# Fitting an antibody to the helices of FliJ

The target is FliJ from Halocynthiibacter, a protein of the bacterial flagellar export machinery. The site spans two helical stretches, one largely nonpolar and the other rich in polar and charged side chains.

Target sequence: MKRRNLEKLKILAKLKLDTELGKLKALESANQILSEEFTSLAQSAACYGTDTDIETTIAYCELSSRWNDWRSMRAVEINTERSNIMAEIDAQKNKAAKAFGQTQALKSLSKSKNSR

Starting antibody Fv: VH: QVQLQQSDAELVKPGASVKISCKASGYDFTSNTMHWAKQKPEQGLEWIGYIRPLVEVTKYNEKFKGKATLTADKSSSTAYMQLNSLTSEDSAVYFCKRNTFSHWGQGTTLTVSS VL: DIQMTQSPASLSVSVGETVTITCRASENINDLLAWYQQKQGKSPQLLVYAFHKLADGVPSRFSGSGSGTQYSLKINSLQSEDFGSYYCQHAYGYPWTFGGGTRLEIK

A model of the two together, with the target as the first chain:
Amino acid sequence: MKRRNLEKLKILAKLKLDTELGKLKALESANQILSEEFTSLAQSAACYGTDTDIETTIAYCELSSRWNDWRSMRAVEINTERSNIMAEIDAQKNKAAKAFGQTQALKSLSKSKNSR
Amino acid sequence: QVQLQQSDAELVKPGASVKISCKASGYDFTSNTMHWAKQKPEQGLEWIGYIRPLVEVTKYNEKFKGKATLTADKSSSTAYMQLNSLTSEDSAVYFCKRNTFSHWGQGTTLTVSS
Amino acid sequence: DIQMTQSPASLSVSVGETVTITCRASENINDLLAWYQQKQGKSPQLLVYAFHKLADGVPSRFSGSGSGTQYSLKINSLQSEDFGSYYCQHAYGYPWTFGGGTRLEIK
Repeated sequence: MKRRNLEKLKILAKLKLDTELGKLKALESANQILSEEFTSLAQSAACYGTDTDIETTIAYCELSSRWNDWRSMRAVEINTERSNIMAEIDAQKNKAAKAFGQTQALKSLSKSKNSR
Repeated sequence: QVQLQQSDAELVKPGASVKISCKASGYDFTSNTMHWAKQKPEQGLEWIGYIRPLVEVTKYNEKFKGKATLTADKSSSTAYMQLNSLTSEDSAVYFCKRNTFSHWGQGTTLTVSS
Repeated sequence: DIQMTQSPASLSVSVGETVTITCRASENINDLLAWYQQKQGKSPQLLVYAFHKLADGVPSRFSGSGSGTQYSLKINSLQSEDFGSYYCQHAYGYPWTFGGGTRLEIK
């Protein structure tokens, strides 16, 4: 009974740890996706001329200008979101560390009871 | 063109639950964040929380934990907000919103009436 | 939570006048402030982001300014389409909070 209850607690603690680690991984993935988008925005910045007619060149530069305005707003959004996600990651790391410590404490209790 | 189409107005009894939808089009739903907000005339606008559909991460304003549940269906590009244990204080217009500065849905009016 | 105090709560003004709406944050928000316009029965529309940058399609008679905890929206030479409600919002961390709003009415 007592050993069976301890094993049940270890299973629940492991499930909690896996849950907190899963949330941390999801946040880190969200941050990485935003980082990659930010890099892509920086690499695609330009209105450039073409060797085609003047009318086509003008239309392309106008599209590029609107694209650059959107890029500027999106860059601000990404920086804001990444700042917030980094704070969430730090908080989630603490939750995962606490859950990990609980699994280690129960593991130690099992070893103590077995070492008779 | 970015569009956020919300479900129709709801009239419900106290104690019930409701699920408000927000269907997105004109952008990549899964790689963007969907926020939700509540507006009452006397209390103004309140941020409820967000969902990041691609990684299924949610965050809630503490005031709405237990009241609101945010989910998303990636295959239909639709975000959902479920409101539980409704009271007259939940009567408001609810908006979905894309990202930090982008588009708002048209709003869904919820009336909780005894 | 960061509190956003917006003033005035309402204004009654004539077309062609210039108005200033202010928003004070209880903490430094690193210029991560937005202004929205909301017509009655409609959703909010972005006017200004990052405290001073105009959203696409917003007329140049709108301008945002400020720093730290104090921010302003200025509307020069009001047009008839400018009447409605205005809200500030910070985007520096969660929860996001909004100002109480300013109702701009025609005199």

HC and LC mark the antibody's heavy and light chains, and residues without a prefix belong to FliJ. Numbering runs sequentially along each chain. Every structure and outcome here is a computer prediction, not a laboratory measurement. Each mutant is compared with the parent, meaning the best design so far.

## The heavy chain at E81 and E88

We begin with HC K59->P + HC S102->G. The lysine rests against E88, while the serine only grazes E77. When you put this pair into the binder, predicted affinity falls, so the parent stays. Proline hardly reaches E88, and glycine remains marginal at E77. Lost packing or altered backbone flexibility could be responsible, but the two mutations cannot be separated.

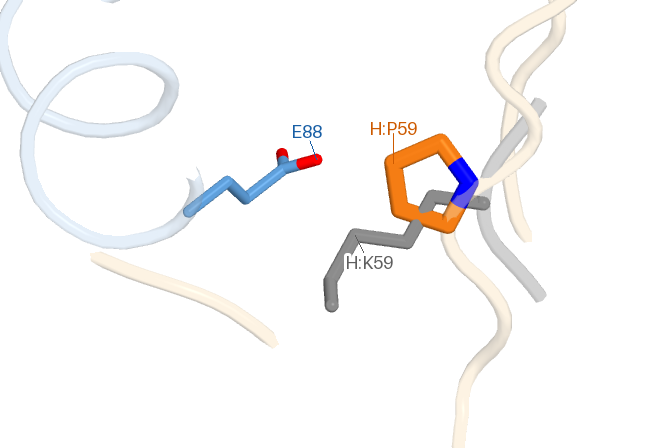
HC K59->P beside E88, with the old side chain gray, the new one orange and target residues blue. These views use one predicted model apiece and draw its polar contacts as dashes; the discussion ignores those that don't recur across predictions.

HC R52->S replaces a CDR-H2 arginine that forms a salt bridge with E81 and leans on I85. Under this mutation, computed affinity moves sharply downward. No reliable bound arrangement emerges. Serine may simply be too short to fill the space.

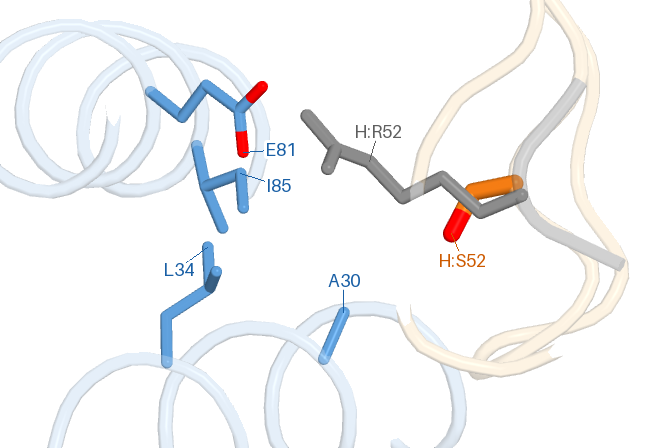
HC R52->S laid onto the parent's pose, with A30, L34, E81 and I85.

HC T33->E + LC Y49->F changes a threonine at the edge of E81 and a framework tyrosine lying against M73 and V76. I'd call the pair a heavy loser for predicted binding. The complex is too uncertain to read contacts from. A glutamate near E81 could be repelled, though the missing tyrosine hydroxyl may also matter.

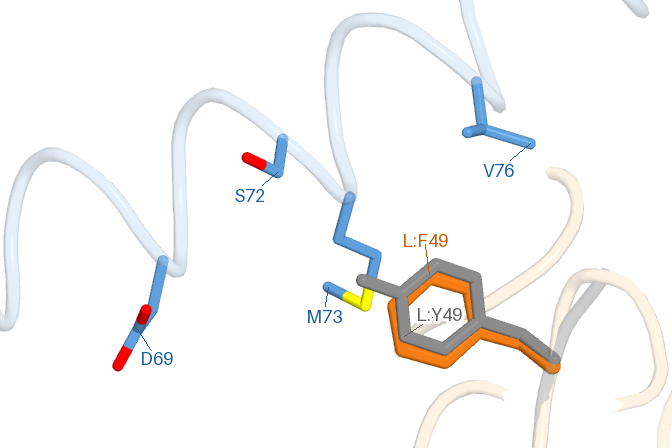
LC Y49->F laid onto the parent's pose, with D69, S72, M73 and V76.

## CDR-L1 and CDR-H3 around E77 and T80

LC L32->R swaps a CDR-L1 leucine that touches T80. Against the target, this variant is predicted to perform better than the parent, and it becomes the new parent. Arginine keeps the T80 contact. Elsewhere, HC T100 gains backbone and side-chain hydrogen bonds to E81, and LC A91 gains a backbone hydrogen bond to N84. HC R52 gives up its E81 salt bridge, and HC K59 its packing against E88. The benefit may come from a small shift in how the antibody sits, perhaps helped by positive charge near an acidic helix.

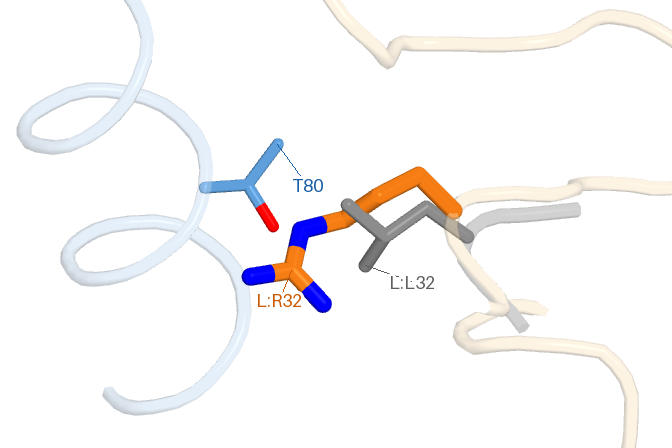
LC L32->R beside T80.

Next is HC T100->Y + LC Y92->R. The CDR-H3 threonine hydrogen bonds with E77 and E81, while the CDR-L3 tyrosine just brushes N84. Modelled binding is diminished by the pair. HC Y100 holds on to E77 and reaches T80 but loses the bonds to E81, and LC R92 stays peripheral. Those lost bonds plausibly cost more than is recovered when HC R52 pairs with E81 again.

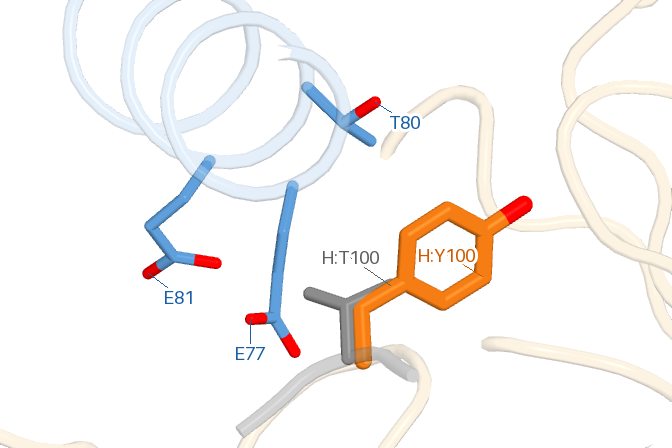
HC T100->Y with E77, T80 and E81.

HC N99->L alters a CDR-H3 asparagine in faint contact with R74, E77 and E81. When you put leucine here, expected affinity falls steeply. The antibody has no dependable placement on FliJ. A greasy side chain probably suits these charged surroundings less well than a polar amide.

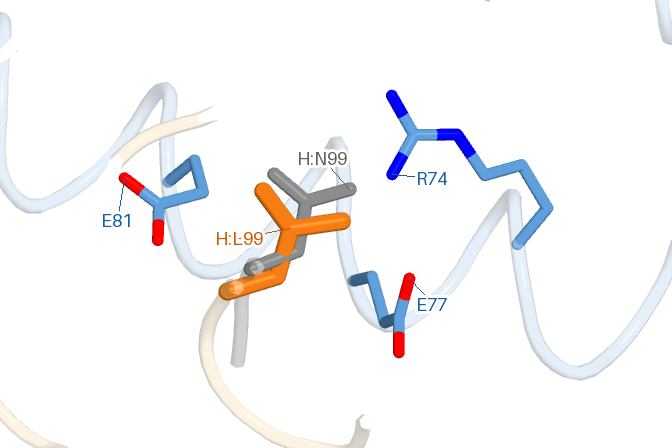
HC N99->L among R74, E77 and E81.

HC S31->R + HC N99->L combines that leucine with a change to a CDR-H1 serine that has no lasting target contact. Under this pair, predicted affinity moves far downward. HC R31 meets I33 and forms a salt bridge with E36, and HC L99 presses on E77. However, HC T100 loses its backbone hydrogen bonds to E77 and E81, and HC R98 comes close to the like-charged R74. Given its result alone, the leucine is the likelier culprit.

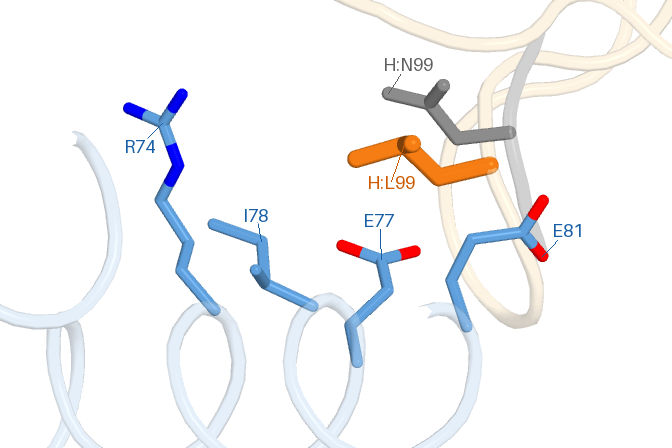
HC N99->L with R74, E77, I78 and E81.

## CDR-H2 and the nonpolar patch

HC V55->E puts an acid in place of a valine that sits against A26. I'd call it a big loser for computed binding. No convincing complex forms in the prediction. The likely trouble is that a carboxylate must shed water to approach this patch and gets little in return.

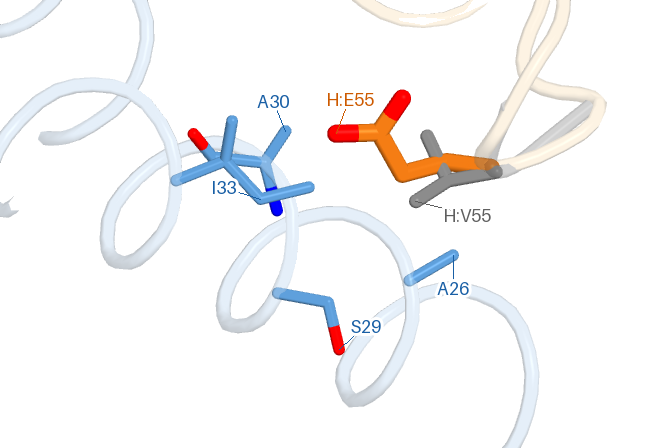
HC V55->E laid onto the parent's pose, with A26, S29, A30 and I33.

HC R52->W + HC V55->Y brings in two large aromatics. In this parent, the arginine touches I85 and pairs with E88, while the valine meets A26. The variant is predicted to perform worse than the parent. Tryptophan contacts A30, L34 and I85, and tyrosine covers S29, A30 and I33, but HC L54 loses its hold on I33. The rings may crowd the loop, although neither can be blamed individually.

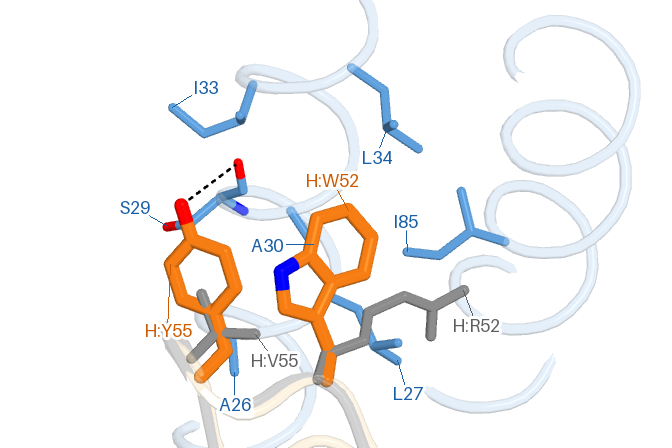
HC R52->W + HC V55->Y with A26, S29, A30, I33, L34 and I85.

## The CDR3 loops from V76 to N84

LC G93->S adds a side chain to a glycine that makes a backbone hydrogen bond with N84. Predicted binding is diminished by it. The bond disappears and serine scarcely meets N84, while HC R52 loses its E88 salt bridge. Glycine may allow a backbone shape or close approach that serine cannot match.

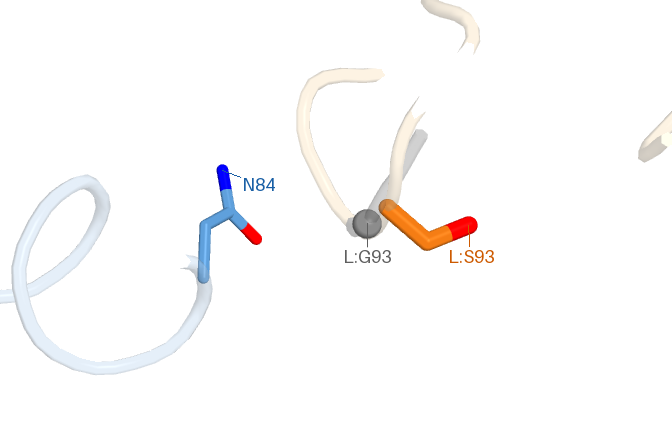
LC G93->S beside N84.

LC W96->Y replaces a tryptophan on the fringe of N84. When you put tyrosine here, modelled affinity roughly holds, and the parent is kept. Tyrosine hydrogen bonds to N84 and LC R32 to S83, but LC R32 leaves T80 and HC R52 no longer pairs with E88. The gains and losses seem to cancel.

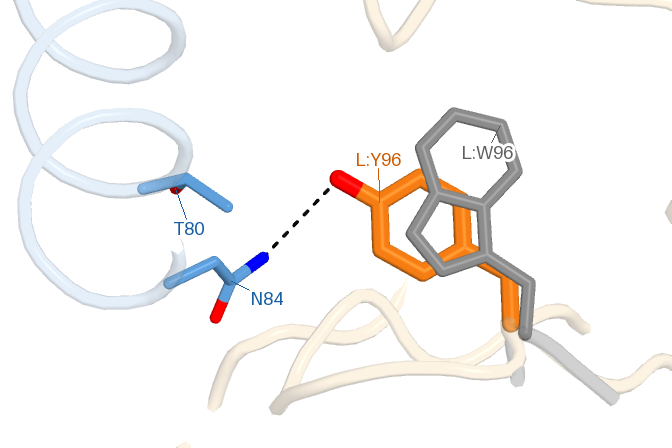
LC W96->Y with T80 and N84.

HC F101->I removes a ring that lies against V76 and E77, at a position with a backbone hydrogen bond to E77. Under this mutation, expected affinity moves downward. Isoleucine keeps those contacts and adds M73, while neighboring HC T100 loses its packing against E77. The contacts do not clearly explain the drop.

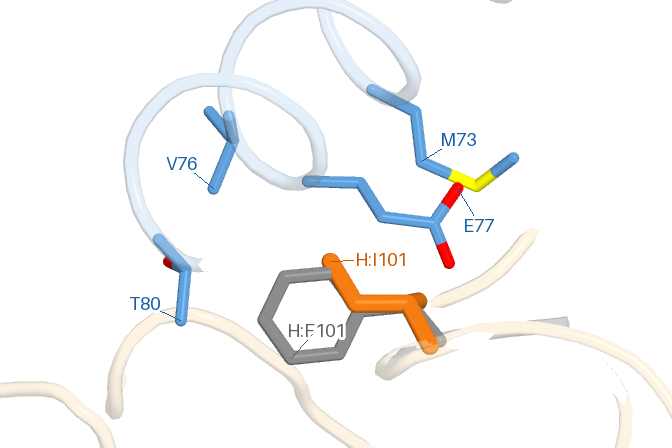
HC F101->I with M73, V76, E77 and T80.

## The heavy-chain loops across both helices

HC S31->R + HC R52->F changes the unengaged serine along with the arginine that contacts I85 and E88. I'd call this pair a winner for predicted binding, and it becomes the parent. HC R31 lies against I33, and HC F52 settles onto A30, I33 and L34. HC N32 gains a hydrogen bond to R74, HC K59 returns to E88, and HC V55 shifts from A26 to A30. A phenyl ring plausibly suits this nonpolar surface, but neither mutation is tested alone, so the credit belongs to the pair.

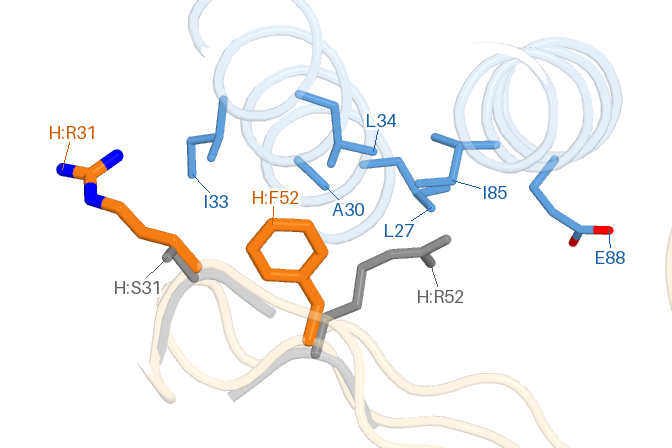
HC S31->R + HC R52->F with A30, I33, L34, I85 and E88.

HC F52->L + HC K59->Q replaces that ring on A30, I33 and L34, plus a lysine now salt-bridged to E88. Against the target, this variant is expected to perform far worse than the parent. Leucine misses L34, glutamine touches E88 without pairing charges, and HC T100 loses its backbone bond to E77. Reduced nonpolar coverage and the lost charge may both contribute.

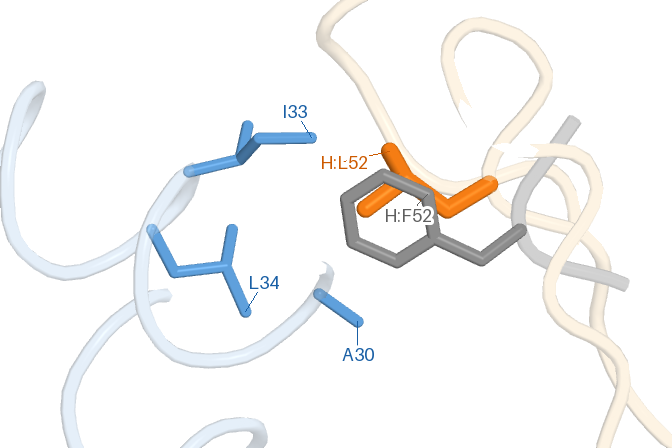
HC F52->L with A30, I33 and L34.

Now consider HC T33->L, at the CDR-H1 threonine that skims E81. Computed binding is essentially unaffected, and the mutation is not carried forward. Leucine reaches L34, but HC N32 loses its hydrogen bond to R74, which looks like an even trade.

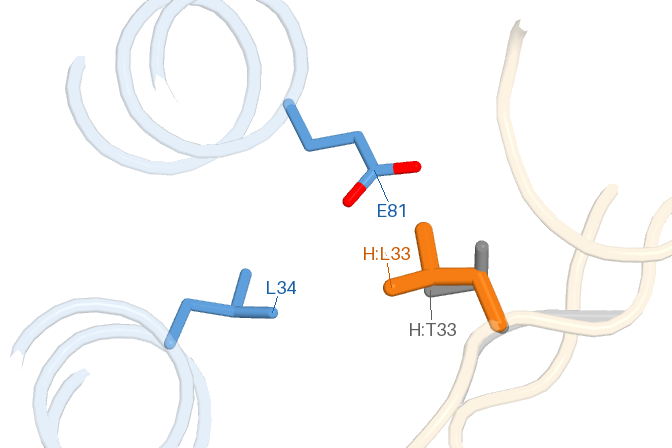
HC T33->L with L34 and E81.

HC V55->E returns in the current parent, where the valine contacts S29 and A30. When you put glutamate here, predicted affinity falls a long way. Once again the binding geometry is unresolved, consistent with a patch that tolerates an acid poorly.

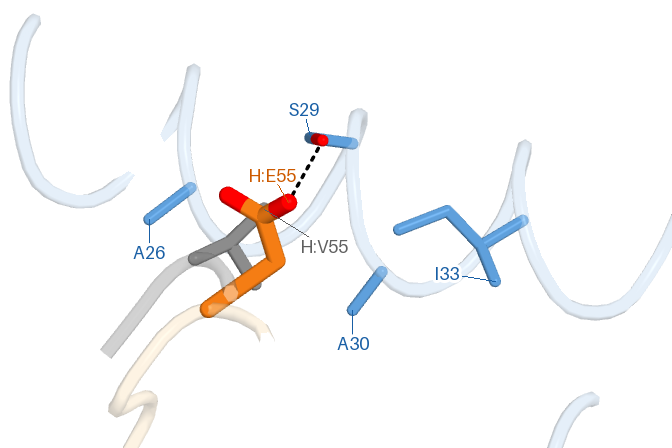
HC V55->E with A26, S29, A30 and I33.

HC V55->E + HC T100->Y changes the same valine together with the threonine bonded to E77 and E81. Under this pair, modelled affinity moves sharply downward. There is no trustworthy structure to inspect. The glutamate alone produces a similar result, so the tyrosine's share is unknown.

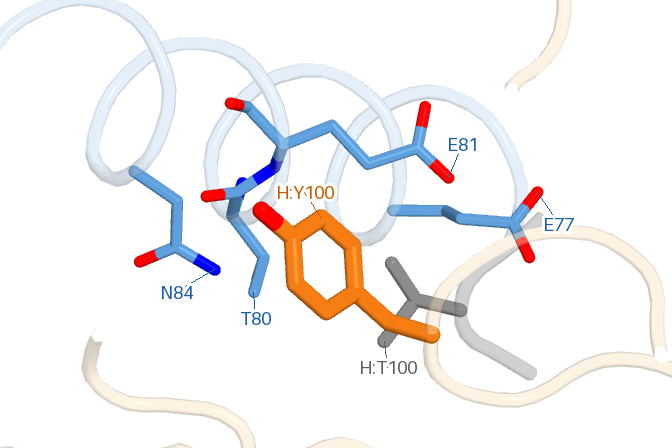
HC T100->Y laid onto the parent's pose, with E77, T80, E81 and N84.

## The whole interface

The best design carries LC L32->R + HC S31->R + HC R52->F. It is predicted to bind far better than the starting antibody, with moderate confidence in the modelled interface.

Final sequence: VH: QVQLQQSDAELVKPGASVKISCKASGYDFTRNTMHWAKQKPEQGLEWIGYIFPLVEVTKYNEKFKGKATLTADKSSSTAYMQLNSLTSEDSAVYFCKRNTFSHWGQGTTLTVSS VL: DIQMTQSPASLSVSVGETVTITCRASENINDRLAWYQQKQGKSPQLLVYAFHKLADGVPSRFSGSGSGTQYSLKINSLQSEDFGSYYCQHAYGYPWTFGGGTRLEIK

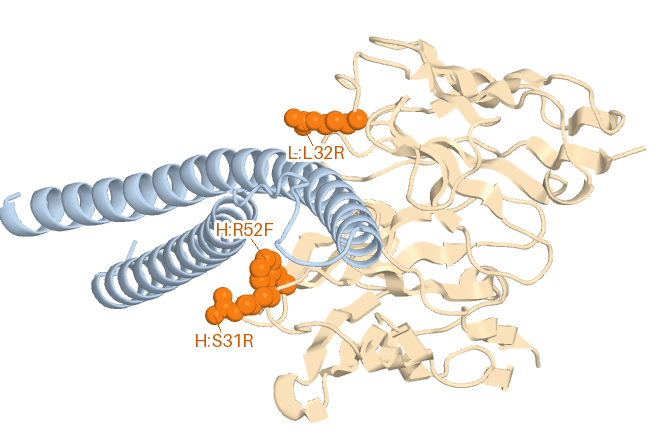
The final complex, with FliJ pale blue, the antibody pale orange and side chains that differ from the start as orange spheres.

On the helix from A26 to L34, the predictions favor nonpolar cover from HC F52, HC L54, HC V55 and HC V57, with HC R31 also resting on I33. Phenylalanine at HC 52 is favored in combination with arginine at HC 31, whereas the mutants carrying serine, leucine or tryptophan there fare worse than their parents.

On the other helix, they favor a close network of hydrogen bonds: asparagine at HC 99 and threonine at HC 100 facing E77 and E81, and glycine at LC 93 beside N84. Around these, they favor phenylalanine at HC 101, arginine at LC 32 near S83 and, more tentatively, lysine at HC 59 opposite E88 and tyrosine at LC 49 against M73 and V76.

The predictions argue most clearly against an acid at HC 55, leucine at HC 99 and a side chain as small as serine at HC 52. They also suggest caution with any new contact that costs CDR-H3 its hydrogen bonds to E77 and E81.